Engineer: How can a nanobody grip a surface that mixes acidic side chains, which favour water, with aromatic and aliphatic ones, which avoid it? The target is a nuclear transport factor 2 family protein from Micrococcales.

Target: MTNPIPTSGAADATATDITVDDIATAAQAIVDAFAANDEADYFGRFAPDCSFAFHTDGVIHTERDAWQQGWRELRADGWEVLECHSLVTHIQLIPEGGIFVHELETTARTGDDTETYRERETIVFTRRDGELVAVHEHLSTIDDTAADTQTDASEAAA

Starting nanobody, numbered sequentially along the chain: EVQLVESGGGVVQPGRSLRLSCAASGFPLRYSILHWVRQAPGKGLEWIGNIKNNGNTNYNPSLKSLVTISRDDSTNTLYLQMNSLRAEDTAIYYCAKEPLGMPPTRKKRRKFYWGKGTLVTVSS

Analyst: All structures and binding effects here are computed, not measured. Initially, the binder's CDR1 loop lies against target Glu63 and Gln69, CDR2 against Val59, and CDR3 forms salt bridges with Glu73 and Asp77.

Engineer: With that binder as the parent, does Tyr31Asp/Met102Pro/Pro103Val/Pro104Arg improve or spoil binding?

Analyst: It is predicted to spoil it badly. Binder Tyr31 hydrogen-bonds to target Glu63, which aspartate might repel, but the mutant has no reliable pose to show this.

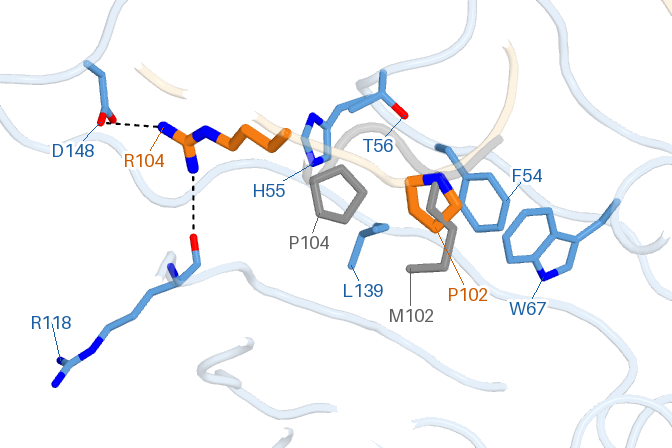
Pro104Arg and Met102Pro near target Phe54, Thr56 and Trp67, with old side chains gray, new ones orange and target residues blue. Throughout, dashed lines are the polar contacts of just the one model drawn; the text follows the consensus of the predictions, so the two can differ.

Engineer: Characterise the effect of Met102Pro/Arg106Ser.

Analyst: Very unfavourable: predicted binding suffers. Both original side chains only graze the target, and the mutant cannot be placed confidently, so contacts leave the loss unexplained.

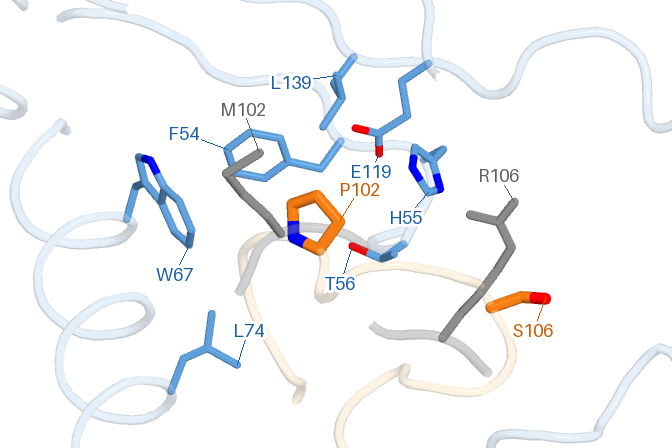
Met102Pro and Arg106Ser with target Phe54, Trp67, Leu74 and Glu119.

Engineer: In what direction would Gly26Thr/Met102Trp/Arg110Val/Phe112Asp move binding?

Analyst: Far downward, in the model, with no dependable pose. Valine cannot keep binder Arg110's salt bridges to target Glu73 and Asp77, one possible cause among several.

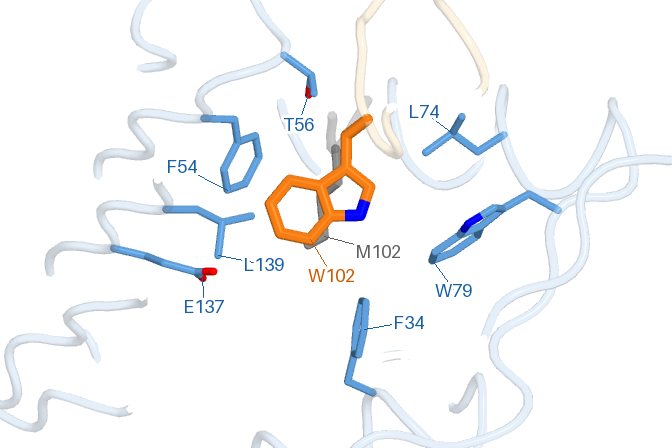
Met102Trp with target Phe34, Phe54, Leu74 and Trp79.

Engineer: Does Leu100Ile/Met102Pro/Pro104Arg/Thr105Pro help or hurt?

Analyst: It helps predicted binding, and becomes the parent. The pose shifts, taking binder residue 100 from target Gln69 and Glu73 to His61, Trp67 and Gly70. Where methionine brushed target Leu74, binder Pro102 nestles against target Phe54, Trp67 and Leu139. Binder Pro105 meets target Glu115 and Tyr117, while Arg104 gives up the old proline's packing.

Burying hydrophobic surface plausibly outweighs the polar bonds lost from binder Tyr31 and Arg110. Met102Pro also appears in two failures, so the gain belongs to the combination.

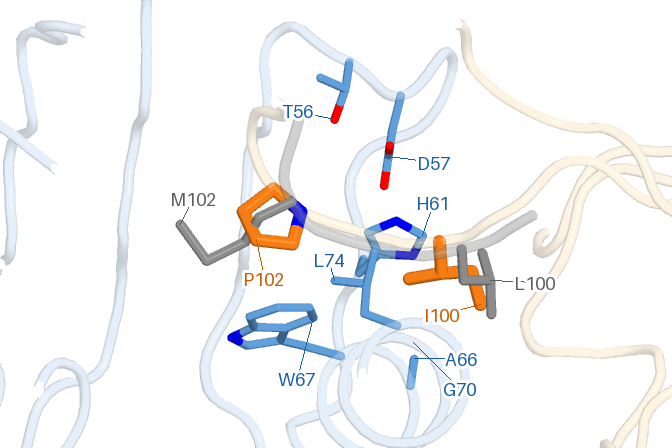
Leu100Ile and Met102Pro with target His61, Trp67 and Gly70.

Engineer: What is the effect of Tyr31Met/Asn53Phe/Pro103His?

Analyst: Unfavourable: modelled binding suffers. Phenylalanine keeps the contact with target Val59 but loses asparagine's hydrogen bond to the Ile60 backbone. Methionine lets go of target Gln69, and histidine loses proline's packing against target His55.

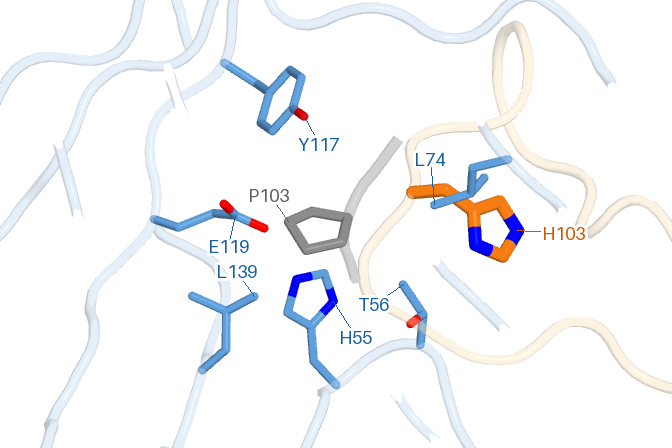
Pro103His with target His55, Thr56 and Leu74.

Engineer: Which way would Gly26Lys/Phe27Tyr/Tyr31Pro move binding?

Analyst: Downward, by prediction. The pose changes, binder residue 26 loses its backbone hydrogen bond to target Gln69, and proline reaches only target Ala66, where tyrosine's broad ring also covered Asp65 and Gln69.

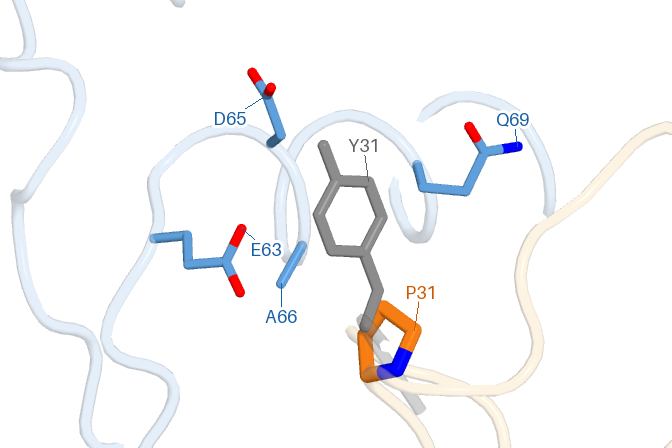
Tyr31Pro with target Glu63, Asp65, Ala66 and Gln69.

Engineer: Would Asn53Phe/Ile100Thr/Pro102Leu/Arg110Asn improve or spoil binding?

Analyst: It is expected to spoil it severely, and no trustworthy pose emerges. Binder Ile100 and Pro102 both rest on target Trp67, where polar threonine and more flexible leucine may fit poorly. Asparagine also cannot reproduce arginine's salt bridge to target Asp57.

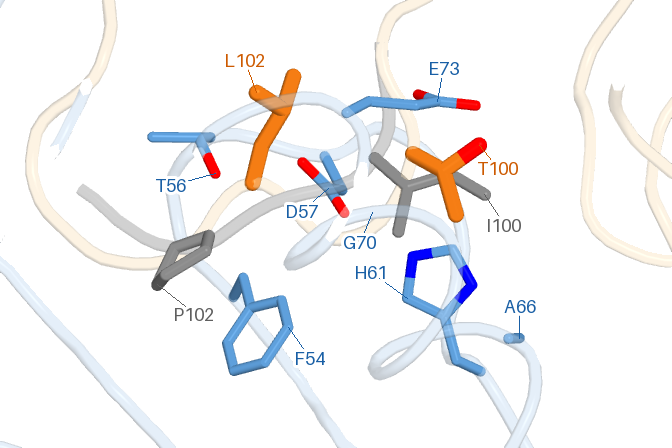
Pro102Leu and Ile100Thr laid onto the parent's pose, with target Phe54, His61 and Gly70.

Engineer: Characterise Tyr31Trp/Lys107Asp.

Analyst: Unfavourable: computed binding weakens. Tryptophan adds a hydrogen bond to target Glu63, but aspartate loses lysine's contact with target Glu115, perhaps through repulsion. Binder Gly26 and Phe27 also release target Gln69.

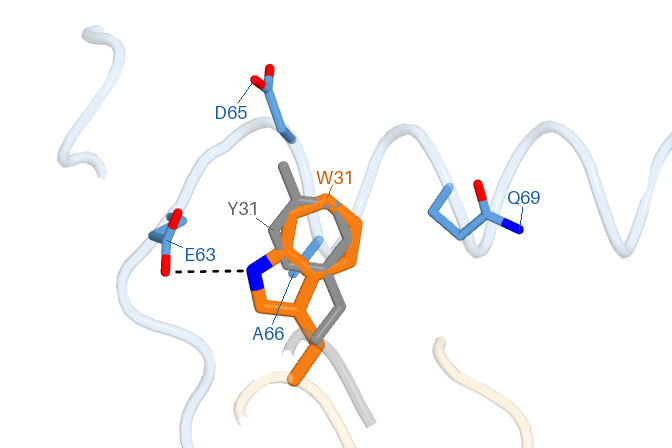
Tyr31Trp with target Glu63, Asp65, Ala66 and Gln69.

Engineer: Where does Tyr31Phe/Ile33Tyr/Tyr113Lys take binding?

Analyst: Sharply downward in the prediction. Binder Ile33 sits against target Gly58 and Val59, where tyrosine may be too bulky, though without a credible pose that is conjecture.

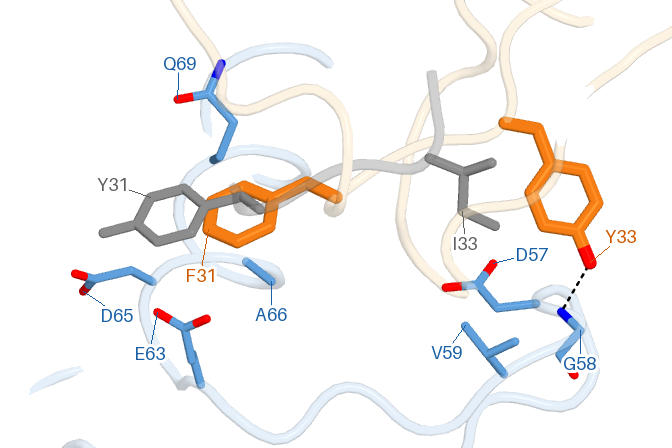
Tyr31Phe and Ile33Tyr with target Gly58, Val59 and Ala66.

Engineer: Does Tyr31Arg/Pro102Asn strengthen or weaken binding?

Analyst: It greatly weakens predicted binding, leaving the pose uncertain. Polar asparagine is probably a poor substitute for proline against target Phe54, Trp67 and Leu139, although the arginine may share the blame.

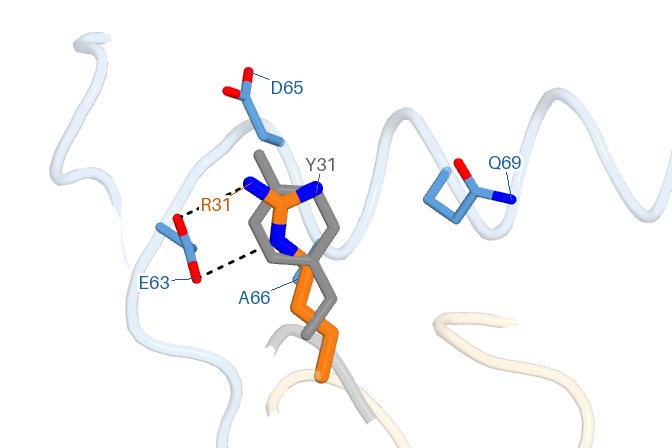
Tyr31Arg with target Glu63, Asp65 and Gln69.

Engineer: How would you describe the effect of Pro28Ile/Ile33Val?

Analyst: Favourable: modelled binding improves, making this the parent. In a shifted pose, the backbone hydrogen bond to target Gln69 passes from binder Gly26 to Ile28, possibly because isoleucine has the amide hydrogen that proline lacks. Valine keeps target Val59, and binder Tyr31 and Ile100 gain packing on target Glu63 and Ala66, respectively. Neither replacement is tested alone.

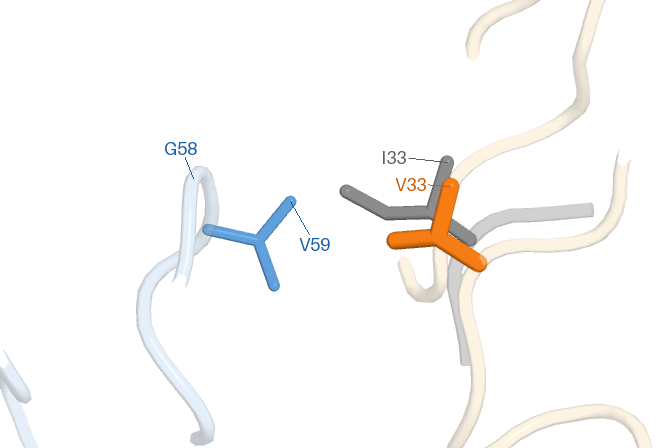
Ile33Val with target Gly58 and Val59.

Engineer: In what direction, if any, would Ile28Trp/Lys52Tyr/Arg109His move binding?

Analyst: Predicted binding stays roughly put, so the parent stands. Although the pose moves, tryptophan keeps the backbone bond to target Gln69, tyrosine still meets target Val59, and binder residue 109 has no lasting contact either way.

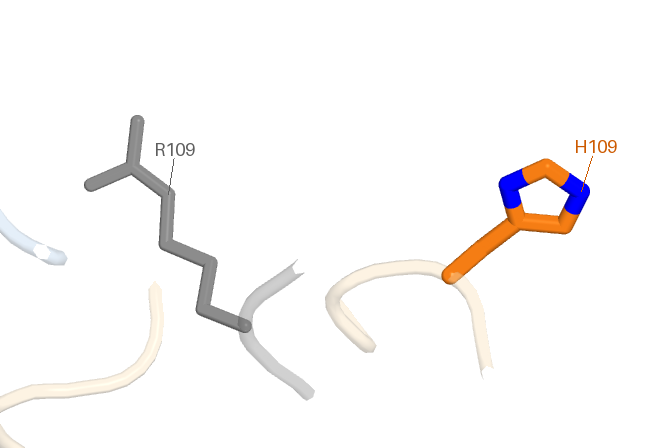
Arg109His, with the parent laid onto the new pose and no target residue near enough to draw.

Engineer: Does Tyr31Trp/Ser32Asn/Arg104Pro improve or spoil binding?

Analyst: It seems to do neither in the model, and is not kept. As the pose adjusts, tryptophan hydrogen-bonds to target Glu63 and proline meets target Tyr117, but serine's hydrogen bond to target Gln69 disappears. These changes may cancel.

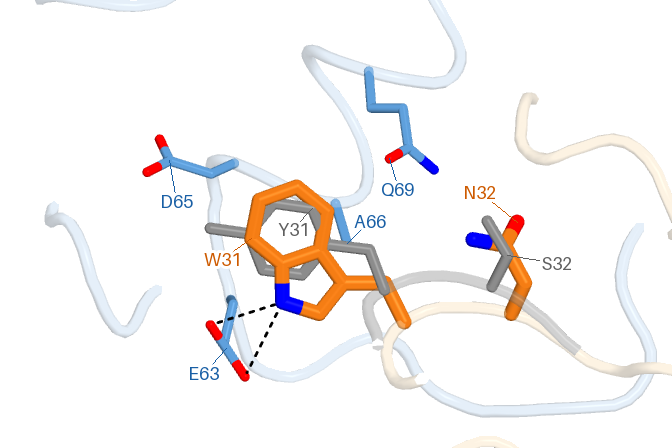
Tyr31Trp and Ser32Asn with target Glu63 and Gln69.

Engineer: Characterise the effect of Tyr31Gln/Ile100Ala.

Analyst: Strongly unfavourable: expected binding suffers, with no convincing pose. Alanine is probably too short to fill isoleucine's place against target His61 and Trp67, and glutamine removes the ring lying along target Asp65 and Ala66.

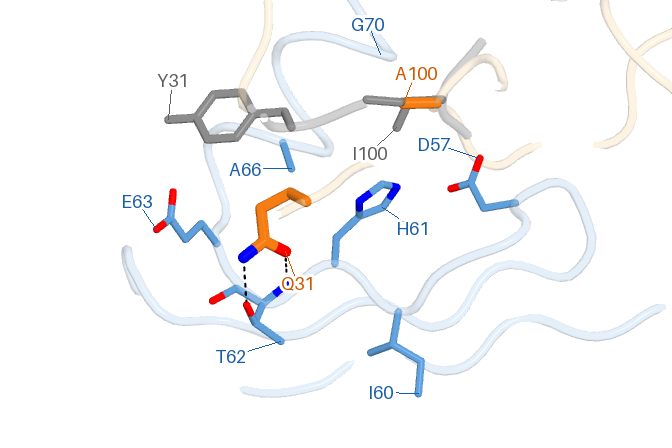
Ile100Ala and Tyr31Gln with target His61, Glu63 and Ala66.

Engineer: Which way does Phe27Met/Lys52Thr/Gly101Ile/Arg110Tyr send binding?

Analyst: Far downward, as computed. Binder Ile101 reaches target Phe54, Trp67 and Leu74, but glycine's backbone hydrogen bonds to target Thr56 and Asp57 vanish. In the altered pose, binder residues 27, 52 and 100 lose target Gln69, Val59 and Trp67, respectively. The added bulk may displace the loop.

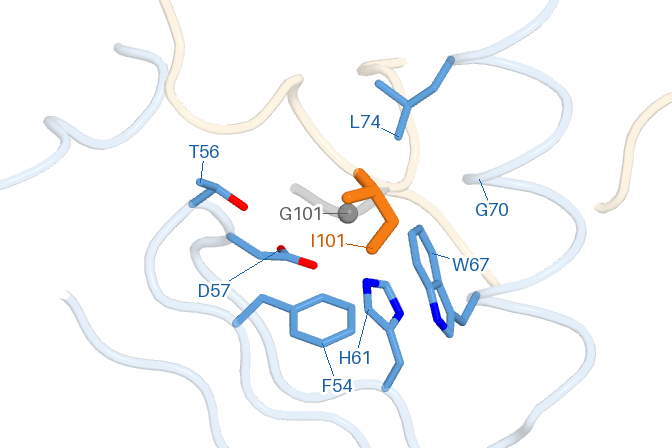
Gly101Ile with target Phe54, Thr56, Asp57 and Trp67.

Engineer: Does Ser32Asn/Lys52Leu/Arg106Ser help or hurt?

Analyst: It is predicted to help, and becomes the parent. The contacts do not explain why: these positions keep, in order, a hydrogen bond to target Gln69, packing on Val59 and a backbone bond to Glu115. Leucine may suit nonpolar valine better than lysine does, but nothing isolates that.

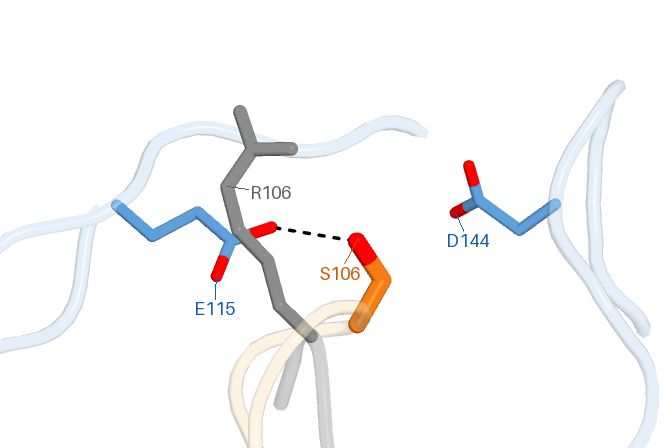
Arg106Ser with target Glu115 and Asp144.

Engineer: What is the effect of Pro99Arg/Arg104Pro/Arg110Lys/Lys111Arg?

Analyst: Neutral: predicted binding is about the same, and the parent stays. With a change of pose, binder Arg99 gains a salt bridge to target Asp77 while residue 110 loses one to target Asp57. Binder residue 104 trades target Thr56 for Tyr117.

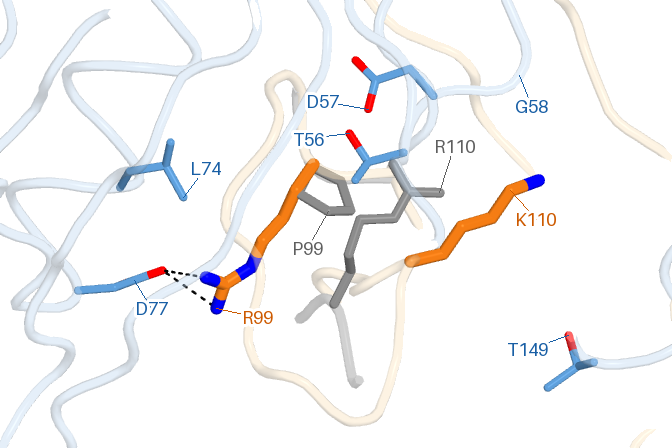
Arg110Lys and Pro99Arg with target Thr56, Asp57 and Asp77.

Engineer: Which design is best overall?

Analyst: The one carrying Pro28Ile/Ser32Asn/Ile33Val/Lys52Leu/Leu100Ile/Met102Pro/Pro104Arg/Thr105Pro/Arg106Ser. It is predicted to bind far better than the start, with a confidently modelled interface.

Its sequence: EVQLVESGGGVVQPGRSLRLSCAASGFILRYNVLHWVRQAPGKGLEWIGNILNNGNTNYNPSLKSLVTISRDDSTNTLYLQMNSLRAEDTAIYYCAKEPIGPPRPSKKRRKFYWGKGTLVTVSS

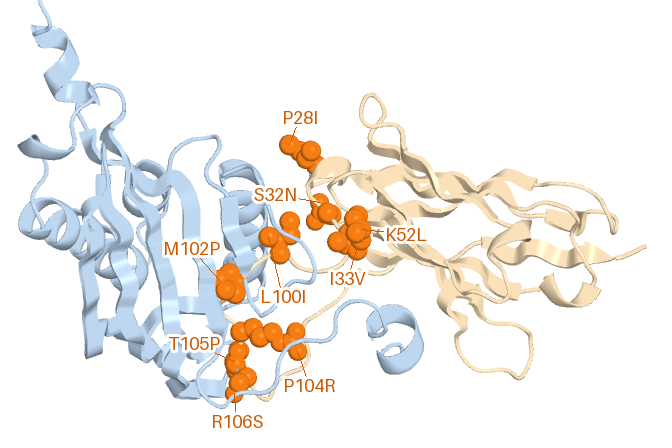
The whole final complex, target pale blue and binder pale orange, with side chains that differ from the start as orange spheres.

Engineer: What does this target want from a binder?

Analyst: The predictions favour a compact, nonpolar CDR3 tip. Binder Ile100, Pro102 and Pro103 gather around target Trp67, between them also covering Phe34, Phe54, Trp79 and Leu139, while binder Gly101 bonds through its backbone to target Thr56 and Asp57.

Beside the tip, they favour a broad aromatic ring at binder position 31, hydrogen bonds from positions 28 and 32 to target Gln69, aliphatic side chains at 33 and 52 against target Val59, and asparagine at 53 for the target's Ile60 backbone. Positive charges complement the surrounding acids: binder Arg30, Lys97, Lys108 and Arg110 pair with target Glu63, Glu73, Asp113 and Asp57.

They disfavour mutants with small or polar residues at binder position 100, a polar one at 102, bulk at 33 or 101, no aromatic ring at 31, or new acids facing the target's own. Because every replacement comes with others, these preferences remain inferences about side chains acting together.